# Mutational analysis of an antibody interface with a Natrinema cupin

The target was a cupin from Natrinema, possibly one domain of a larger protein: MRYSVVDPGDLERVDERPCDLRRLSDAAGMENVAINRFDAEPGEQLPLAYHSHETQEEVFVVLSGTLHVETPDEEFTVPQGSLFAVEPGAPQRAYNPDDADDSVSVIAVGAPAVDGDAVPYEPEE

The starting binder was an antibody Fv: VH: QVQLVQSGAEVKKPGSSVKVSCKASGGLRSMPIASWVRQAPGQGLEWMGGIIIVSKKANYAQKFQGRVTITADESSAYMELSSLRSEDTAVYYCATLIDTDTGYTVYYWGQGTLVTVSS VL: DIQMTQSPSTLSASVGDRVTITCRASQNIYKYVAWYQQKPGKAPNLLIYKASNLQTGVPSRFSGSGSGTEFTLTISSLQPDDLATYYCQQINKRYTFGQGTKVEVK

Modelled complex:
């Protein structure tokens, strides 16, 4: 098939994730980009752990709610309709804080689509 | 990088329980998911279940539902198997994976813990 | 749970031979399969993750392929150090293993 439509609602939630993850690019059979839908309730985080990628650029596009991103240097808030870009080697942890009013919905895009690229980050105390 | 160290071998009687622990050298953060896999003598690998460290949510293989409990505290992950039978004699491994934003895994394995169930 | 059916159960081969091991999933698991090597008395070692990615430190004679329900591990030229039991594992959900393939010297 040359074309496809992937509806996140038609996919099963991925097991063993801290929030609702749906794998869009894999369902579409794409090989060069990783595209995922995340929906995080207040208090949930997107990744399993605070991390950086060695080679992958990563973008978070906020569809609804407000995304918070912890980095070693500062905290970012990313409102609906805005994009947060992460260069290779930059540690981050995207989340929805405990006191948020709403869930946050995000499309995450990673390129190139690489596996085993994540490096855990241990924040300084 | 990550070294997983498990508790020592145990000898148990049928009907009892066993609890095996697993500790990561870099702390529990370097073990975002703790998985438990067993292998009976001369047999294959059998996934028992796992736990997400940040949320403490556990998931279990159908075969072990109701007999296995997987938990974690600040320092370690644990697997407890109840109502032991001789067929539960096996080496029990903890294993972990390293997360990516795209949800993919690289397993590191503990050294294994021999549990012998005999009368 | 997703069943993983591995074939063959035992394989006899000579040093230098091309070895092929197949694993079939009971449902679509996209590319979410890993391959392991295990020698007696040792924990398994990861060879391949997400169907085709070679783990760091694994010799390039190992390769993996497949998607959907059928997956293959290939050793292009068998070496003495490769005599072991090999397992596939689906890493889509509740991470079941294949029953294993023992590779022996002819």

The site consisted mostly of loops. It included a charged stretch from Glu12 to Arg17, a patch around Arg23, Asp26 and Ala27, the nonpolar Leu48 and Ala49, and a segment running from Asp115 past Pro120. Binder residues are labelled heavy or light, unlabelled residues belong to the target, and numbering is sequential along each chain.

All structures and binding outcomes described here were computed, not measured. Each step was made on, and compared with, the working design, the best obtained up to that point.

## Step 1: heavy Ile98 to Trp, light Lys50 to Phe

For this variant, predicted binding persisted essentially unchanged, and neither mutation was kept. Heavy Trp98 extended the isoleucine's packing on Pro120 to Ala49 and Ala118, while light Phe50 gave up salt bridges to Asp26 and Asp115. The gain and loss may have cancelled.

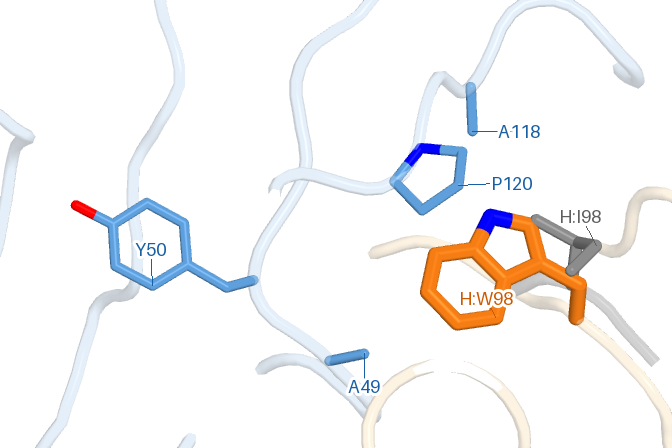
Heavy Ile98 to Trp beside Ala49, Ala118 and Pro120, with the old side chain gray, the new one orange and target residues blue. Only one of the repeated predictions is pictured each time, with dashes for its possible hydrogen bonds; a bond that most other predictions lack is treated as absent in the text.

## Step 2: heavy Ile52 to Pro, light Tyr32 to Trp, light Tyr95 to Phe

Owing to these mutations, the modelled interaction was severely undermined, and they were discarded. No reliable pose emerged. Heavy Ile52 had rested on Glu16 and Arg17, light Tyr32 had hydrogen bonded to Arg23 and Asp26, and light Tyr95 to Glu16. Losing the hydroxyls or constraining CDR-H2 with proline could have been responsible.

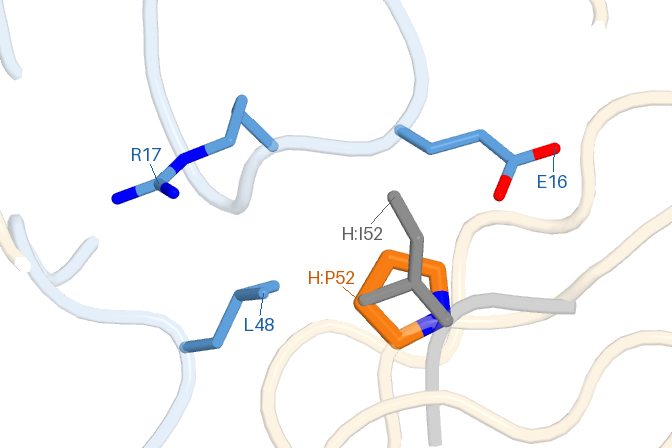
Heavy Ile52 to Pro beside Glu16, Arg17 and Leu48.

## Step 3: heavy Pro32 to Val, heavy Val106 to Arg, light Lys93 to Gln

These mutations yielded a binder predicted to grip the target far more firmly, and it became the working design. Heavy Arg106 reached Pro120, where valine had made no lasting contact, and heavy Val32 retained Leu48 but not Ala49. Light Gln93 exchanged a salt bridge with Glu12 for a hydrogen bond. The pose also shifted, pairing heavy Asp101 with Arg17 and relieving its likely repulsion from Glu58. No single mutation could be credited.

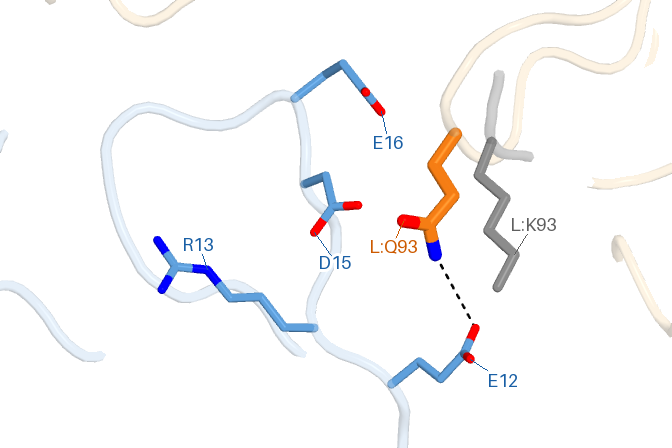
Light Lys93 to Gln beside Glu12, Arg13, Asp15 and Glu16.

## Step 4: light Tyr30 to Leu, light Lys50 to Tyr

With this pair, predicted affinity decreased sharply, and the working design stood. Light Leu30 touched Asp26 but, unlike tyrosine, missed Ala27. Light Tyr50 lay against Asp115 without the lysine's salt bridge. Since that charge had been removed without net cost in step 1, the lost tyrosine was perhaps the likelier cause.

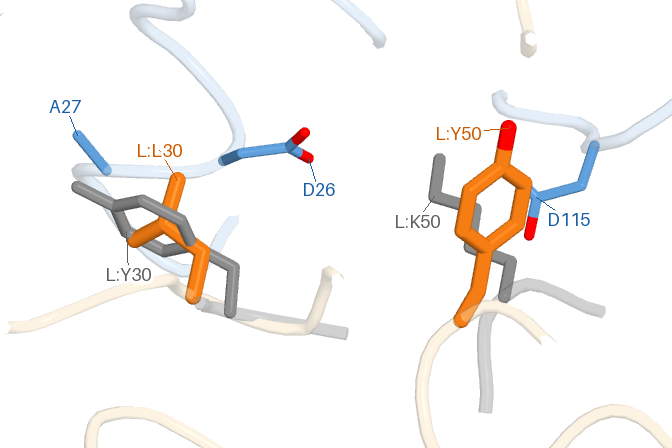
Light Tyr30 to Leu and light Lys50 to Tyr beside Asp26, Ala27 and Asp115.

## Step 5: heavy Thr102 to Tyr, light Asn92 to Tyr, light Tyr95 to Arg

With these mutations in place, the target was predicted to be held more tightly, and all were carried forward. Heavy Thr102 had only grazed His53 and Ala118, whereas its replacement packed on Leu48. Light Tyr92 lay against Arg23 and bonded to it through its backbone, replacing the asparagine's hydrogen bond. Light Arg95 turned simple packing on Glu16 into a salt bridge. Added surface and complementary charge plausibly both helped.

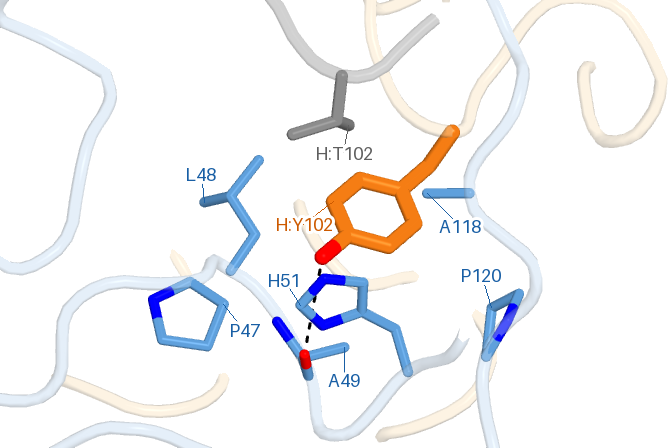
Heavy Thr102 to Tyr beside Leu48, Ala49, His51 and Pro120, with the old binder laid onto the new pose.

## Step 6: heavy Ile33 to Met, heavy Thr100 to Tyr, heavy Tyr102 to Phe

Following these mutations, the modelled target was bound about as well as before, so they were not adopted. Heavy Met33 kept Glu16 but lost Leu48, as did heavy Phe102 lose Leu48, now only brushing Arg17. Heavy Tyr100 found no stable partner in place of the threonine's faint touch on Asp115. The contacts did not explain this tolerance.

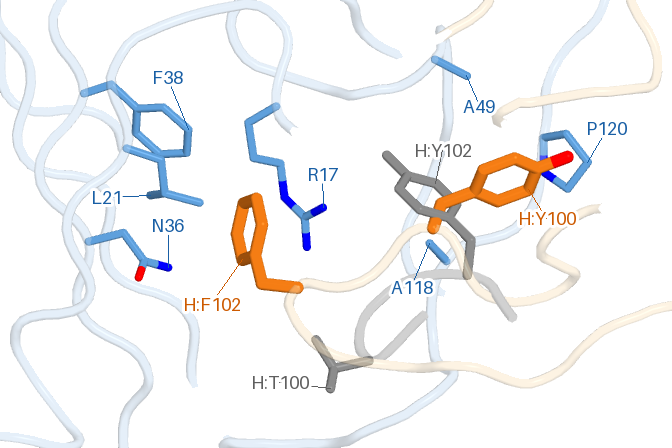
Heavy Tyr102 to Phe and heavy Thr100 to Tyr beside Arg17, Ala49 and Ala118, with the old binder laid onto the new pose.

## Step 7: heavy Ile33 to Val, heavy Val54 to Leu, heavy Tyr104 to Arg

For this variant, predicted binding deteriorated, and it was set aside. The shorter heavy Val33 no longer reached Glu16, and heavy Leu54 kept Gln45 but lost Pro18. Heavy Arg104, replacing a largely idle tyrosine, formed a salt bridge with Glu54, which apparently did not repay the lost packing.

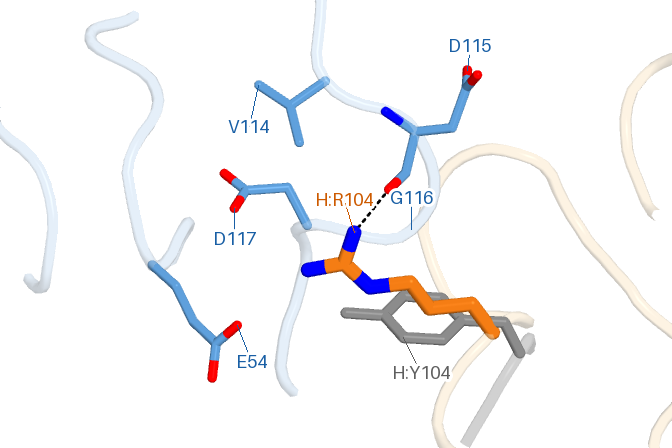
Heavy Tyr104 to Arg beside Glu54, Asp115 and Gly116.

## Step 8: heavy Tyr104 to Pro, light Ile91 to Tyr

Owing to this pair, the modelled interaction was reinforced, and both mutations entered the working design. The contacts offered no explanation: heavy Pro104 lacked even the tyrosine's slight touch on Gly116, and light Tyr91 skimmed Arg23 as isoleucine had. Proline may have steadied CDR-H3 in a favorable shape.

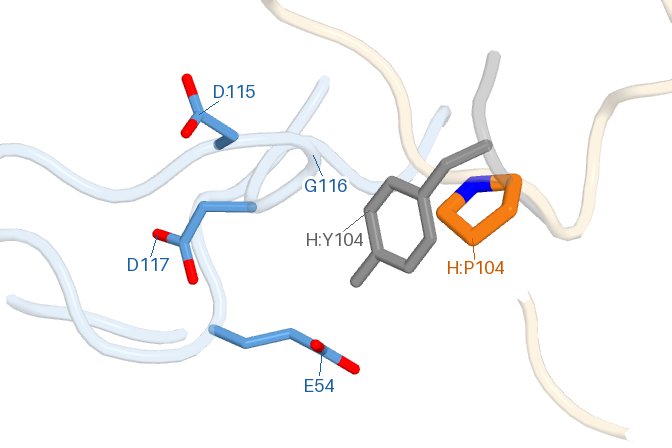
Heavy Tyr104 to Pro beside Glu54, Asp115 and Gly116.

## Step 9: heavy Arg29 to Tyr, heavy Arg106 to Tyr, light Gln93 to Ser

These mutations yielded a binder predicted to grip far less firmly, and were rejected. Heavy Tyr29 packed on Tyr121 and Glu122, but heavy Tyr106 lost Pro120. Light Gln93 had hydrogen bonded to Glu12 and the backbone of Arg13 and Asp15, whereas the shorter serine reached only Asp15. The pose moved, breaking the backbone bonds from heavy Thr100 to Gly116 and heavy Asp101 to Ala118.

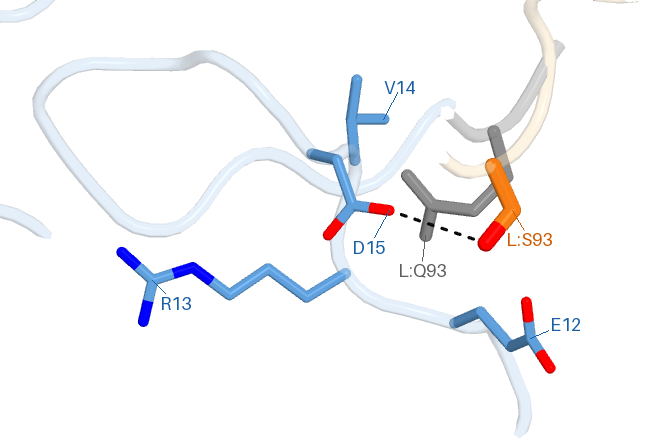
Light Gln93 to Ser beside Glu12, Arg13 and Asp15.

## Step 10: heavy Gly103 to Leu, light Tyr32 to Lys

With this pair, predicted affinity decreased, and neither was retained. Heavy Leu103 pressed on Gly116, which glycine had scarcely met. Light Lys32 abandoned the tyrosine's hold on Arg23 and Asp26 to pair with Asp115, while light Lys50 lost that same salt bridge. The new charge thus seemed merely to displace an existing one.

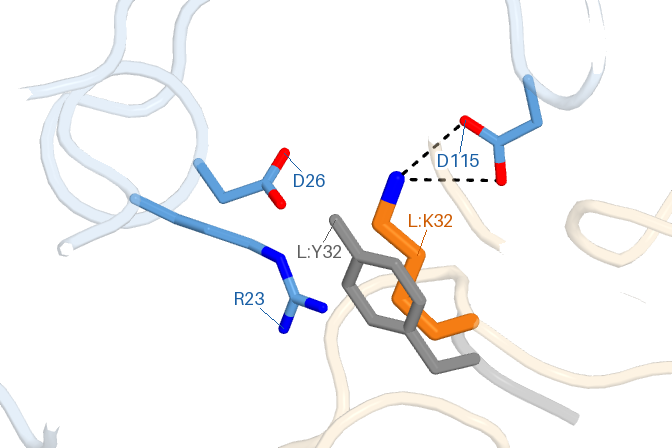
Light Tyr32 to Lys beside Arg23, Asp26 and Asp115.

## Step 11: heavy Asp99 to Trp, light Tyr92 to Asp, light Arg94 to Thr

With these mutations in place, the target was expected to be held much more weakly, and the working design remained. Heavy Trp99 forfeited the salt bridge to Arg17, and light Thr94 the one to Asp15, leaving a backbone hydrogen bond there. Light Asp92 paired with Arg23 instead of packing on it, apparently too little compensation.

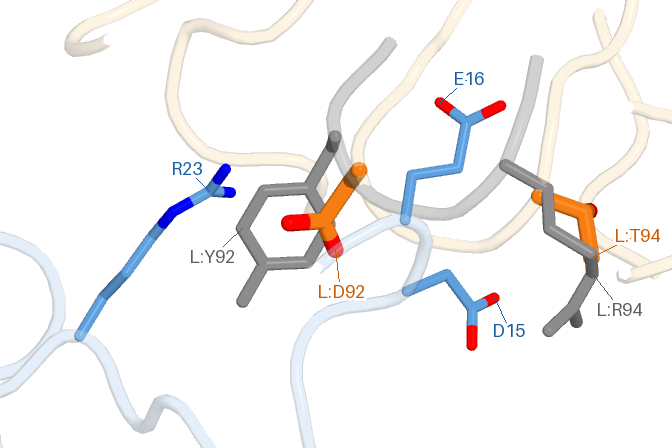
Light Tyr92 to Asp and light Arg94 to Thr beside Asp15, Glu16 and Arg23.

## Step 12: heavy Ile33 to Met, heavy Arg106 to Ile, light Tyr30 to Ala

Following these mutations, the modelled target was bound less well, and they were dropped. Heavy Met33 lost Leu48, heavy Ile106 lost Pro120, light Ala30 lost Ala27, and the pose shifted. Because the methionine had been tolerated in step 6, the other two mutations were the more probable causes.

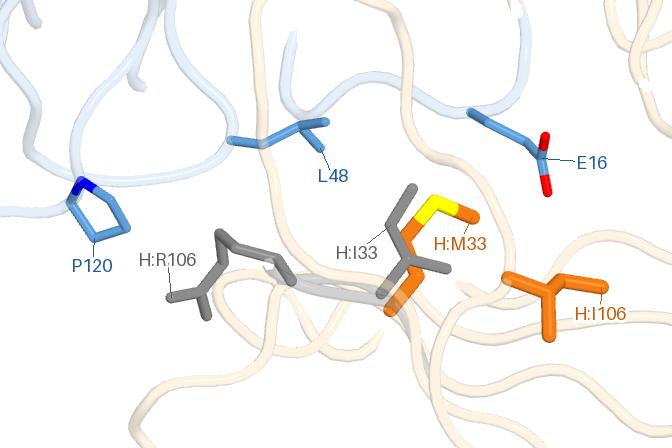
Heavy Ile33 to Met and heavy Arg106 to Ile beside Glu16, Leu48 and Pro120.

## Step 13: heavy Asp101 to Tyr, light Tyr30 to Asn, light Asn53 to Thr

For this variant, predicted binding deteriorated, and it was not pursued. Heavy Tyr101 packed on Phe38 at the expense of the salt bridge to Arg17 and the backbone bond to Ala118. Light Asn30 bonded to the Asp26 backbone but missed Ala27, and light Thr53 lost the hydrogen bond to Asp115. These losses probably outweighed the aromatic contact.

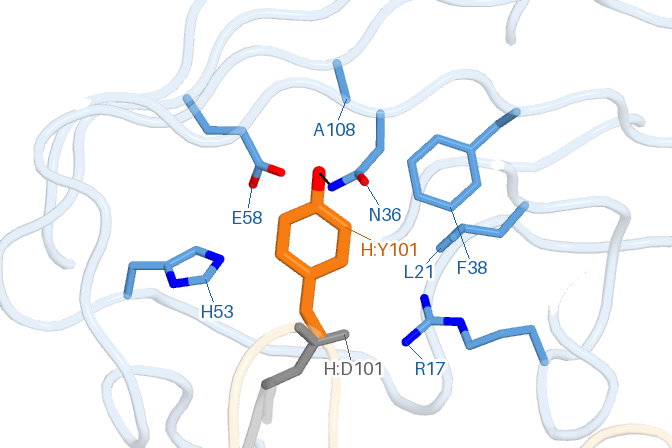
Heavy Asp101 to Tyr beside Arg17, Phe38 and Glu58.

## Step 14: heavy Arg29 to Tyr, light Tyr92 to Val

Owing to this pair, the modelled interaction was badly undermined, and both were discarded. Heavy Tyr29 packed on Glu122, which arginine had only grazed, but removed a positive charge near acidic residues. The small light Val92 scarcely reached Arg23. Either change could have loosened CDR-H3, whose backbone bonds to Gly116 and Ala118 disappeared.

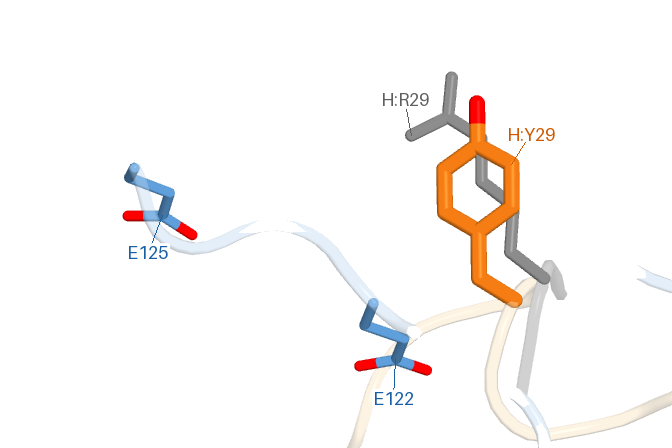
Heavy Arg29 to Tyr beside Glu122 and Glu125.

## Step 15: heavy Asn59 to Gln, heavy Arg106 to Gly, light Tyr92 to Leu

These mutations yielded a binder predicted to grip much less firmly, and none was kept. Heavy Gln59 extended its contact from Asp15 to Glu16. However, heavy Gly106 had no side chain to reach Pro120, and light Leu92 kept the backbone bond to Arg23 without the packing. The lost side-chain contacts probably dominated.

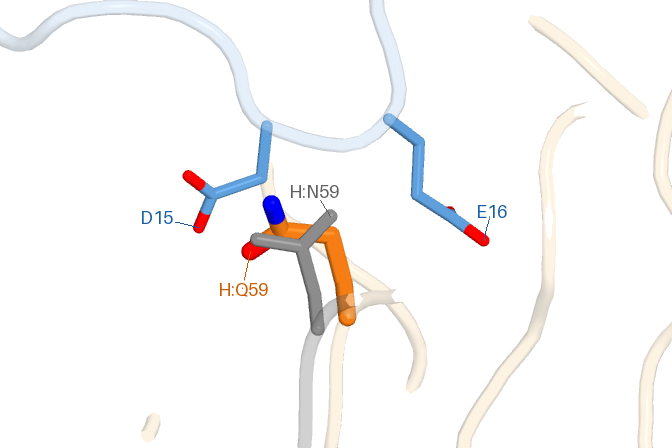
Heavy Asn59 to Gln beside Asp15 and Glu16.

## Step 16: heavy Arg29 to Tyr, light Gln93 to Ser

With this pair, predicted affinity decreased steeply, and the working design was retained. Heavy Tyr29 packed on Ala49 and Glu122, but light Ser93 lost the glutamine's hydrogen bonds and hardly met Glu12 or Asp15. The large loss of step 9 thus recurred with heavy Arg106 intact, although the two remaining mutations could not be separated.

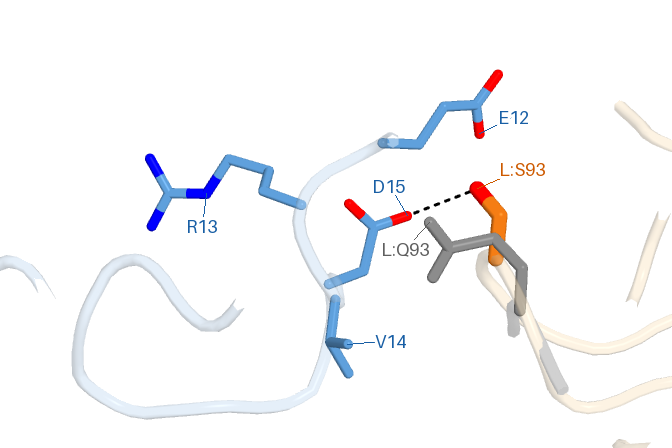
Light Gln93 to Ser beside Glu12, Arg13, Val14 and Asp15.

## The resulting design

The best design combined the mutations of steps 3, 5 and 8, and was predicted to bind far better than the starting antibody: VH: QVQLVQSGAEVKKPGSSVKVSCKASGGLRSMVIASWVRQAPGQGLEWMGGIIIVSKKANYAQKFQGRVTITADESSAYMELSSLRSEDTAVYYCATLIDTDYGPTRYYWGQGTLVTVSS VL: DIQMTQSPSTLSASVGDRVTITCRASQNIYKYVAWYQQKPGKAPNLLIYKASNLQTGVPSRFSGSGSGTEFTLTISSLQPDDLATYYCQQYYQRRTFGQGTKVEVK

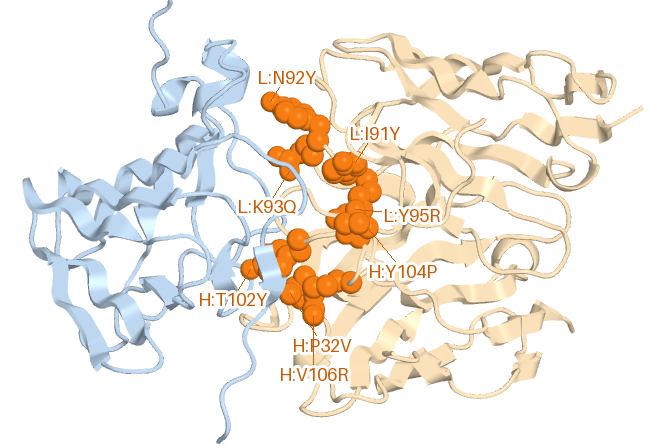
The final complex, with the target pale blue, the binder pale orange and side chains differing from the start as orange spheres.

## What the target asked of a binder

The predictions favored matching the charged loop residue by residue: light Gln93 at Glu12 and the adjacent backbone, light Arg94 and Arg95 at Asp15 and Glu16, and heavy Asp99 and Asp101 at Arg17. Around Arg23, Asp26 and Ala27 they favored tyrosines at light 30, 32 and 92, whose rings offer broad packing. Every variant replacing one of these fared worse, though always alongside other mutations.

Elsewhere, the preferred model placed heavy Val32, Ile33 and Tyr102 on Leu48, the long heavy Arg106 on Pro120, and the CDR-H3 backbone against Gly116 and Ala118. Heavy Pro104 and light Tyr91 were favored as a pair despite minimal contact.

The predictions argued against shortening light Gln93 or heavy Arg106, exchanging the CDR-H3 aspartates for aromatics, and placing tyrosine at heavy 29, although none of these was tested alone. New salt bridges or aromatic contacts generally did not help when established contacts were given up to obtain them.